Nanobody edits against an Actinomycetes SprT-like domain-containing protein

The target was a SprT-like domain-containing protein from Actinomycetes.

Target sequence: MDLHDAQRLARELMAEHGLDGWRFRFDRARRRAGVCRHDRREIGLSAPLTALYSEADVRETLLHEIAHALVGAKHGHDAVWRATAVRIGASGRRLVSDEAPRVEGDWVGTCPAGHRVTRFRRPARPQACARCSSTFDPRFLLTWTHRGVPVPGLSRLPDGGAGAGAPGRAGPLDPQAVRPGERLRVTVPGRYEGVVGVVVRRGRTRFHLDVPGGLLTVPFAGVERAP

Starting nanobody (VHH), numbered sequentially rather than by an antibody scheme: QVQLVESGGGSVQAGGSLRLSCAASGYTDSTLYMGWFRQAPGKEREGVAALDLVFGHTYYADSVKGRFTVSLDNAKNTVYLQMNSLKPEDTALYYCAASEQLPDHEHPASTYDYWGQGTQVTVSA

Predicted starting complex, target first:
């Protein structure tokens, strides 16, 4: 989500729920999406995580923290908090999104069509996507990572199973030609430069990429095709 | 509370180089932007460079593009301004600034919460 849009949303929701005396702040936290600081009367969001999340995920996070502000510091994720969270339109659960990072099996297999599978244990052999074909088809061979680290020995067949990807050609990427499941590399200078993600969706001006640690939102000009 | 201390100012001949340092104490995860400003005698304070601490994007005034580089050392909580190919027009008092707000795309001085006392840069013809 664009951070200026998230700030506007935060202030609108806080005013709607009677938190006019409270302030909104971003921070650079990477391990938590939001925070409620009762002693400072402050609702906070992680700037790096908010940039990765959809508007729906950010709204859920904000309502979660607003519920903490409404019930007071003596309540955790108890029945009082949960009842308030549901009343104001949150799920009443910890923030969970299909597009957000989540703890699943540490082994992630991605097919060329963008289908994802997870495993808790190392796969015994190379696998192909069962959604793309009911039988083993090397055209849909899964690319494996373990805790975000590539595992080449599982991502190719022994001898003669090499998938030939055409090299990227020079010239601008056409954002309208990019489909979910394609692999893009971030070219924007900074801490995400060189990170490869799988396209989850194309936004109005940005791609939403599935990367290690979450969904990354990047400008159309800030990516290139990855092999 | 964030406190900013600039250093590395001095006198140099035109075409020379200087590196300014901005040491931050009380620096927190709530700091989103850091920037460099300058003020020459009889002129208004102007933005020179800014660094987005969230995404690492850099911004430069047109008058310094290609000559100045802003960078961060996270381990030391120090922002640098490398100034190359210095001109007499670069003579000014240079300020480091930090913000806990989302600055707009122009990075106006009004969006910065914390300021250093400044360091003098003098460029002789």
């Amino acid at each position: 989500m664009d951070l200026h849009d998230a700030q506007r949303l935060a202030r609108e929701l806080m005013a709607e729920h009677g938190l006019d005396g409270w302030r909104f702040r971003f921070d650079r936290a990477r391990r938590r999406a939001g925070v409620c600081r009762h002693d400072r009367r402050e609702i906070g969001l992680s700037a790096p995580l908010t940039a990765l999340y959809s508007e729906a995920d950010v709204r859920e996070t904000l309502l979660h923290e607003i519920a903490h502000a409404l019930v007071g510091a003596k309540h955790g994720h108890d029945a009082v908090w949960r009842a308030t969270a549901v009343r104001i339109g949150a799920s009443g659960r910890r923030l969970v999104s299909d597009e957000a990072p989540r703890v699943e099996g540490d082994w992630v297999g991605t097919c060329p069509a963008g289908h994802r599978v997870t495993r808790f244990r190392r796969p015994a052999r190379p696998q192909a996507c069962a959604r793309c074909s009911s039988t083993f088809d090397p055209r849909f061979l899964l690319t494996w990572t373990h805790r975000g680290v590539p595992v080449p020995g599982l991502s190719r067949l022994p001898d003669g199973g090499a998938g030939a990807g055409a090299p990227g050609r020079a010239g601008p990427l056409d954002p309208q030609a990019v489909r979910p499941g394609e692999r893009l590399r971030v070219t924007v200078p900074g801490r995400y430069e060189g990170v490869v993600g799988v396209v989850v969706r194309r936004g109005r001006t940005r791609f939403h990429l599935d990367v290690p640690g979450g969904l990354l939102t990047v400008p159309f000009a800030g990516v290139e095709r990855a092999p | 509370q964030v406190q900013l201390v600039e250093s590395g100012g001095g006198s140099v001949q035109a075409g020379g180089s200087l590196r300014l340092s901005c040491a931050a104490s009380g620096y927190t995860d709530s700091t989103l932007y850091m920037g460099w400003f300058r003020q020459a005698p009889g002129k208004e304070r102007e933005g020179v460079a800014a660094l987005d601490l969230v995404f690492g994007h850099t911004y430069y005034a047109d008058s310094v593009k290609g000559r100045f580089t802003v960078s961060l050392d996270n381990a030391k909580n120090t922002v640098y301004l490398q100034m190359n190919s210095l001109k007499p027009e670069d003579t000014a008092l240079y300020y480091c600034a930090a913000s806990e707000q989302l600055p707009d795309h122009e990075h106006p001085a009004s969006t910065y919460d914390y300021w250093g006392q400044g360091t003098q840069v003098t460029v002789s013809a």

All structures and outcomes here were computed predictions, not measurements.

The first design made the binder edit Phe55→Tyr in CDR2, where the phenylalanine lay against target Leu3 and Ala51. When this edit was modeled, the complex was destabilized, and the starting sequence remained the parent, the best design so far. No reliable pose emerged, but a hydroxyl may be costly to bury on this nonpolar patch.

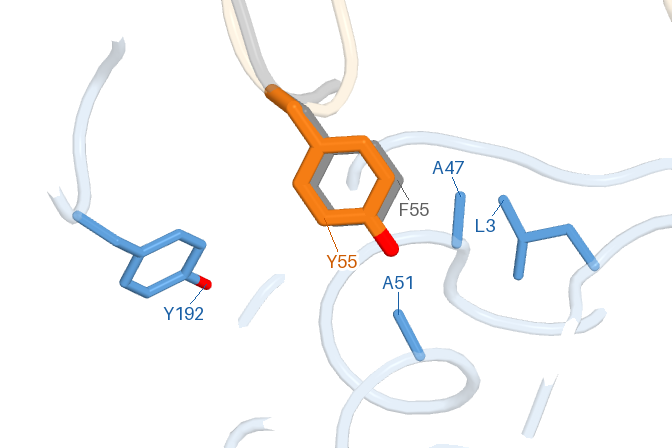
Phe55→Tyr overlaid on the parent's pose, with the old side chain gray, the new one orange, and target Leu3, Ala47, Ala51 and Tyr192 blue. Each close-up shows one of several predicted models, with close polar atoms joined by dashes; only those that persist from model to model count as bonds in the text.

Asp29→Glu/Thr31→Val changed CDR1 residues whose backbones hydrogen-bonded to target Arg28, against which Asp29 also rested. Placed in the parent, the pair shifted predicted binding favorably and was carried forward. The backbone bonds survived in an altered pose, while binder Tyr27 gained a hydrogen bond to target Arg37 and contact with Arg40. The repositioning may explain the gain, which could not be assigned to either edit alone.

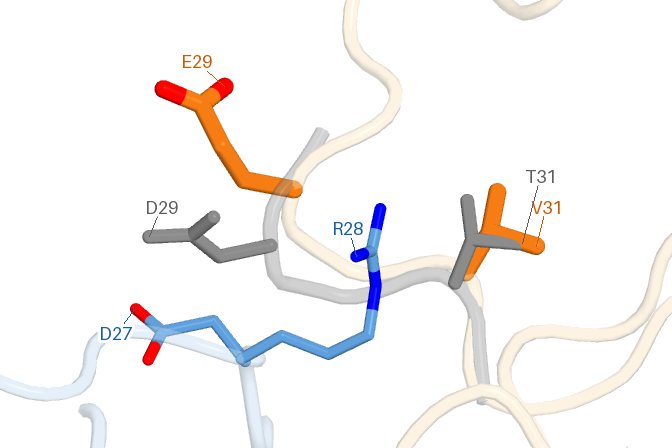
Asp29→Glu/Thr31→Val near target Asp27 and Arg28, with the old binder overlaid on the new pose.

Leu32→Ile altered a CDR1 residue that sat against target Phe26. Carrying it, the binder was predicted to interact far more weakly than the parent and could not be placed with confidence. Isoleucine is similarly hydrophobic but branches closer to the backbone, so shape probably mattered here.

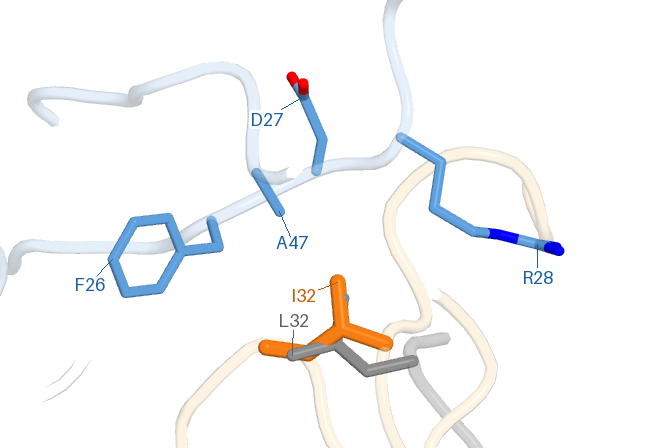
Leu32→Ile near target Phe26, Asp27, Arg28 and Ala47.

Val54→Phe/Phe55→Trp enlarged adjacent CDR2 residues. Val54 had touched target Arg28, Ala47 and Pro48, and Phe55 target Leu3 and Ala51. By prediction, the pair greatly impaired binding. There was no dependable pose to inspect, though one or both rings may have been too large to fit against the target's helices.

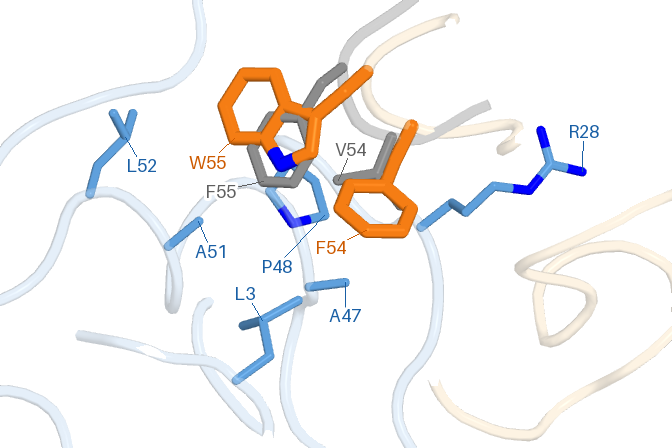
Val54→Phe/Phe55→Trp with target Leu3, Arg28, Ala47, Pro48 and Ala51.

Val54→Tyr replaced only the valine that met target Arg28, Ala47 and Pro48. The modeled complex was strongly destabilized, and its geometry was uncertain. Both designs with an aromatic residue at position 54 had now fared badly, which suggested room for only a compact side chain.

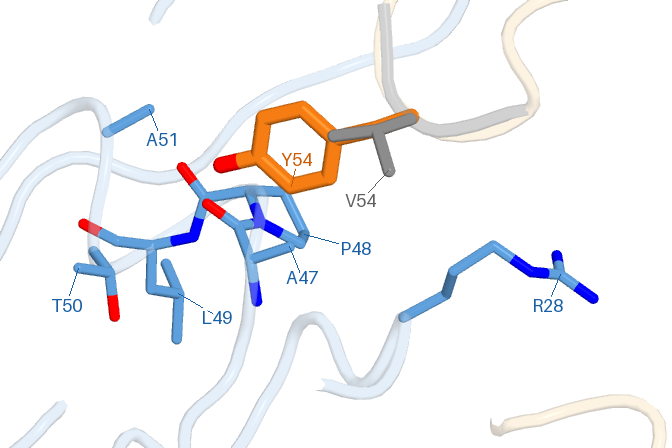
Val54→Tyr overlaid on the parent's pose, near target Arg28, Ala47, Pro48 and Ala51.

Tyr27→Gln replaced the CDR1 residue that hydrogen-bonded to target Arg37 and leaned on Arg40. The edit left predicted binding about where it was and was not kept. Glutamine only grazed target Arg40, but binder Glu29 formed a salt bridge with that arginine, perhaps offsetting the loss of the tyrosine's contacts.

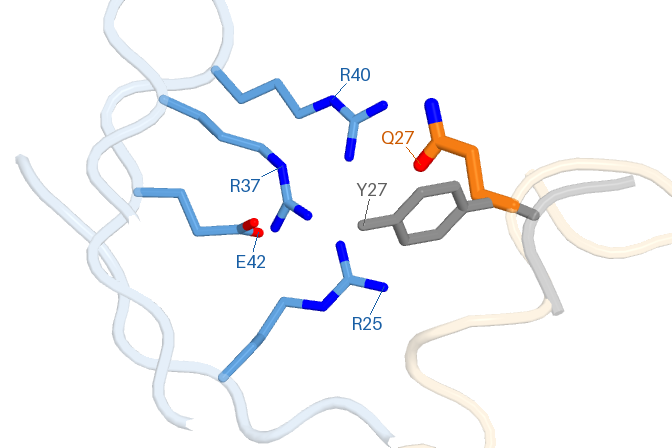
Tyr27→Gln among target Arg25, Arg37, Arg40 and Glu42.

Ser30→Val changed a CDR1 serine that made only glancing contact with target Arg25, Phe26 and Asp27. With valine, the binder formed a stronger predicted interaction and became the new parent. Val30 settled against target Arg25, plausibly because its methyl groups suit the aliphatic part of arginine. As the pose adjusted, binder Tyr27 reached target Glu42, while Val54 lost contact with target Arg28 and Leu102 with target Gln7.

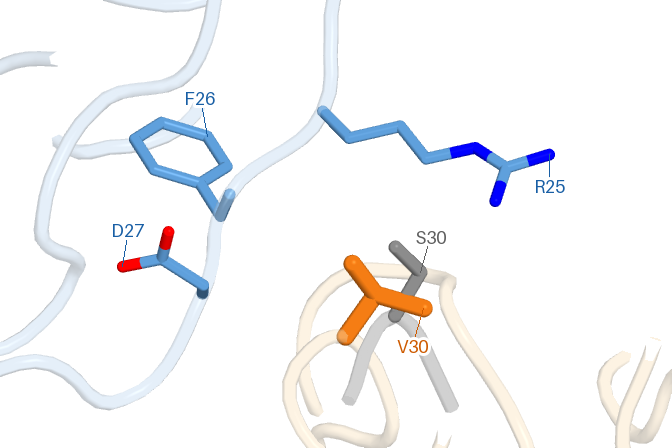
Ser30→Val beside target Arg25, Phe26 and Asp27.

Thr28→Val swapped a hydroxyl for a methyl on a CDR1 residue whose backbone bonded to target Arg28. It made little difference to computed binding, and the parent stayed. The pose moved but the bond persisted, suggesting that this position contributed mainly through its backbone.

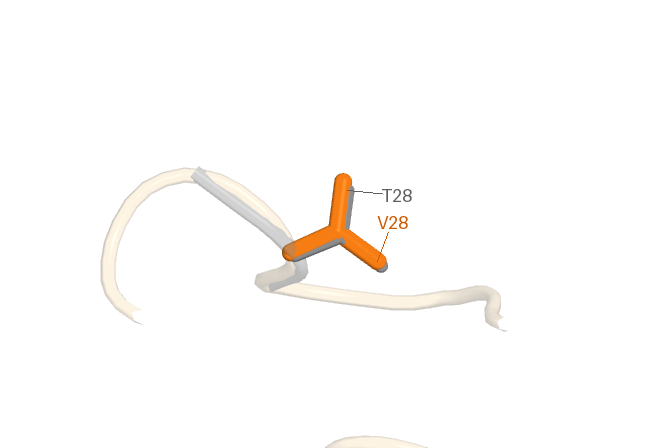
Thr28→Val, with the old binder overlaid on the new pose and no target residue near enough to draw.

Leu53→Arg changed a CDR2 leucine that rested on target Arg28. When it was modeled, the complex was severely destabilized. No trustworthy pose was obtained, but replacing a nonpolar contact with a positive charge beside another arginine would be expected to cause repulsion.

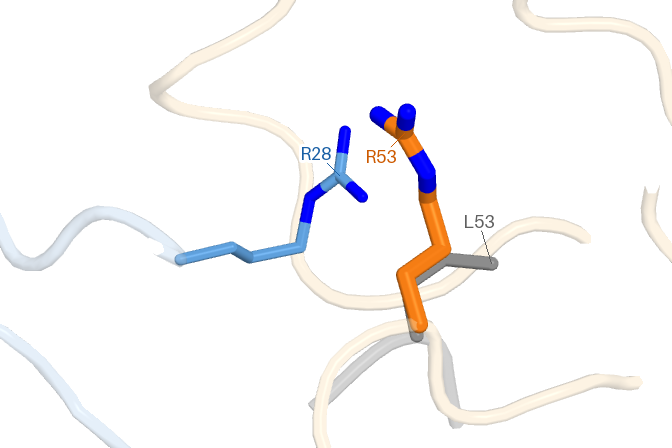
Leu53→Arg overlaid on the parent's pose, beside target Arg28.

Leu102→His altered the CDR3 residue nestled among target Leu3, His4 and Phe26. In the parent, it shifted predicted binding very unfavorably. Histidine still touched target Leu3 and made a backbone hydrogen bond with His4, but no longer reached Phe26. In the changed pose, binder Asp104 gained a hydrogen bond to target His4, and framework Asn74 lost its bond to target Arg28. The new polar contacts apparently could not replace leucine's hydrophobic fit.

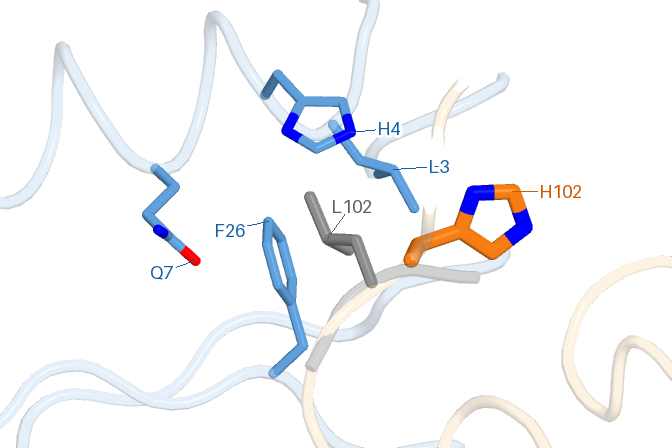
Leu102→His with target Leu3, His4, Gln7 and Phe26.

Glu29→Ile/Leu102→Pro changed that same leucine along with the CDR1 glutamate whose main chain paired with that of target Arg28. The predicted interaction was much weaker than the parent's, with no well-defined pose. Proline could have shortened the hydrophobic reach and constrained CDR3, although the effects of the two edits could not be separated.

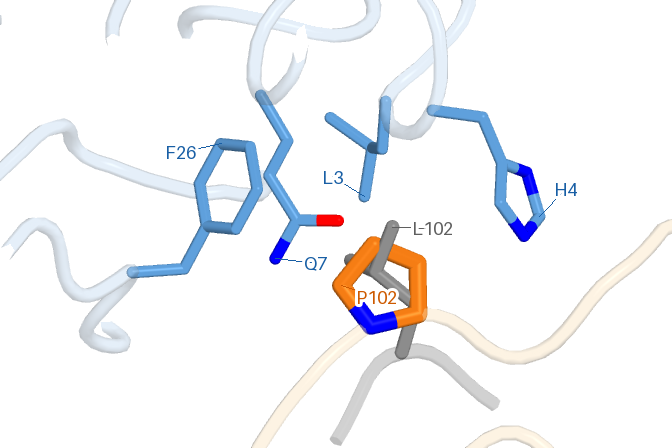
The Leu102→Pro edit with target Leu3, His4, Gln7 and Phe26.

Phe55→Asn put a small amide in place of the ring, which in this parent touched target Leu3, Ala51 and Pro212. The edit was predicted to impair binding. Asn55 held no consistent contact with the target, although the pose moved and binder Leu102 regained target Gln7. The likely cost was leaving the nonpolar patch uncovered.

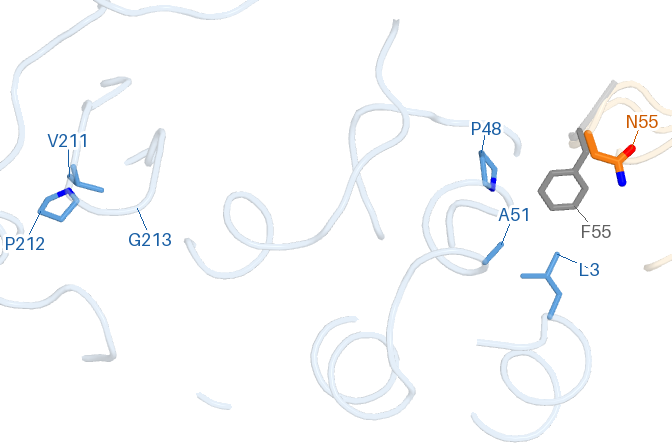
Phe55→Asn near target Leu3, Pro48, Ala51 and Pro212.

Thr28→Gln/Phe55→Tyr changed the same ring together with the threonine that bonded through its backbone to target Arg28. In modeling, the pair destabilized the complex. Gln28 kept the backbone bond, and Tyr55 still met target Leu3 and Ala51, though not Pro212. The pose shifted, giving binder Glu100 a salt bridge to target Arg23 but separating Val54 from target Pro48 and breaking the bond from Asn74 to target Arg28. Tyrosine was the likelier cause, since it had been unfavorable alone in the starting sequence.

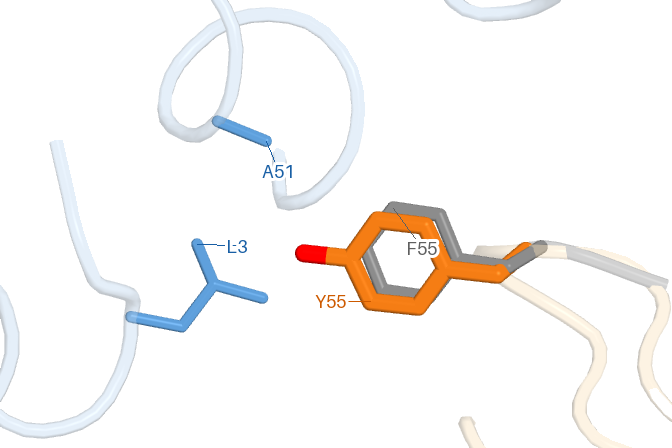
The Phe55→Tyr edit beside target Leu3 and Ala51, with the old binder overlaid on the new pose.

Glu100→Asp shortened the CDR3 side chain that formed a salt bridge with target Arg25. Placed in the parent, it shifted predicted binding favorably and was kept. The salt bridge held in a new pose, where binder Tyr59 met target Leu215 and binder Pro103 made backbone hydrogen bonds to target His4 and Thr217. The shorter acid may have drawn the neighboring loops closer to the target.

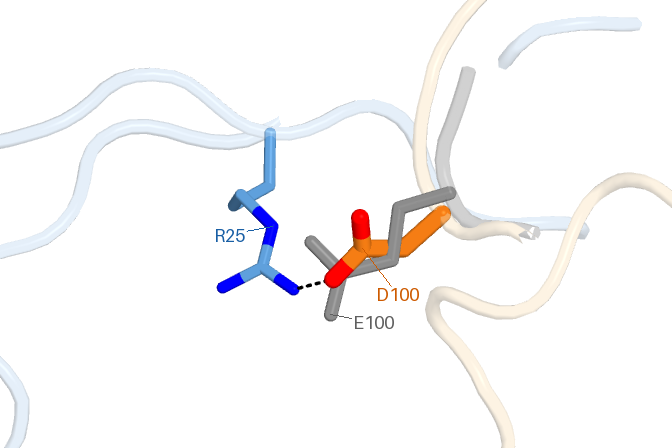
Glu100→Asp beside target Arg25, with the old binder overlaid on the new pose.

Val30→Ser/Asp100→Gln changed both the valine lying against target Arg25 and the aspartate paired with its charge. Carrying these edits, the binder had a weaker predicted interaction than the parent. Ser30 only brushed the target, and Gln100 touched and hydrogen-bonded to target Arg25 without a salt bridge. The pose moved, restoring the contact of Val54 with target Arg28 but parting binder Tyr59, Pro103 and His105 from target Leu215, Thr217 and Val188, respectively. Lost packing and lost charge could both have contributed.

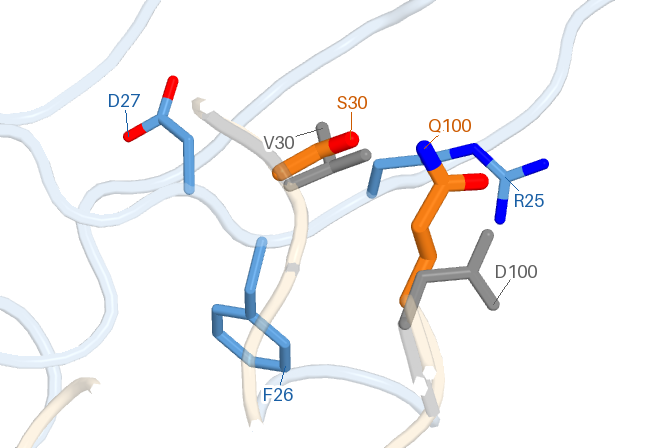
Val30→Ser/Asp100→Gln near target Arg25, Phe26 and Asp27.

Val31→Gln placed a longer, polar side chain on a CDR1 residue whose backbone bonded to target Arg28. The edit was computed to impair binding severely and gave no reliable pose. The contacts did not explain this, though valine may have helped hold the loop's shape.

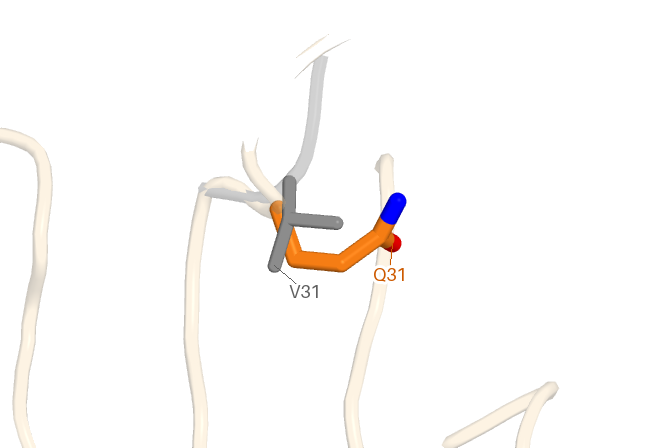
Val31→Gln overlaid on the parent's pose, with no target residue near enough to draw.

The best design overall carried Asp29→Glu/Ser30→Val/Thr31→Val/Glu100→Asp. It was predicted to bind far better than the starting nanobody, with moderate confidence in the modeled interface.

Final sequence: QVQLVESGGGSVQAGGSLRLSCAASGYTEVVLYMGWFRQAPGKEREGVAALDLVFGHTYYADSVKGRFTVSLDNAKNTVYLQMNSLKPEDTALYYCAASDQLPDHEHPASTYDYWGQGTQVTVSA

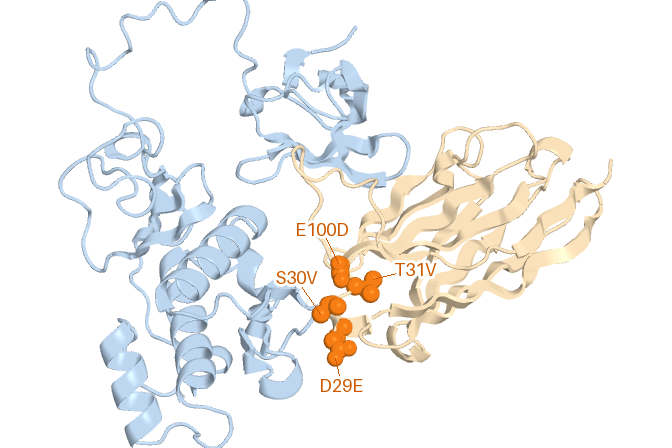
The whole final complex, with the target pale blue, the binder pale orange and the side chains that differ from the start as orange spheres.

Taken together, the predictions favored a binder that gripped the target from Arg25 to Arg28. Target Arg28 was held by the backbone of binder positions 28, 29 and 31, along with Leu53 and Asn74. Target Arg25 was best served by a small hydrophobic residue at binder position 30 and a short acid at 100. Glu29 and Val31 were favored as a pair, while position 27 tolerated glutamine and 28 tolerated valine.

The favored nonpolar contacts came from binder Leu32 on target Phe26, a compact Val54 on target Ala47 and Pro48, Phe55 on target Leu3 and Ala51, and Leu102 among target Leu3, His4, Gln7 and Phe26. Binder Tyr33, Tyr59 and the later part of CDR3 also met the target around Tyr192, Leu215 and Thr217, but were never edited. The predictions argued against isoleucine at 32, glutamine at 31, positive charge at 53, aromatic bulk at 54, and added polarity at 55 or 102.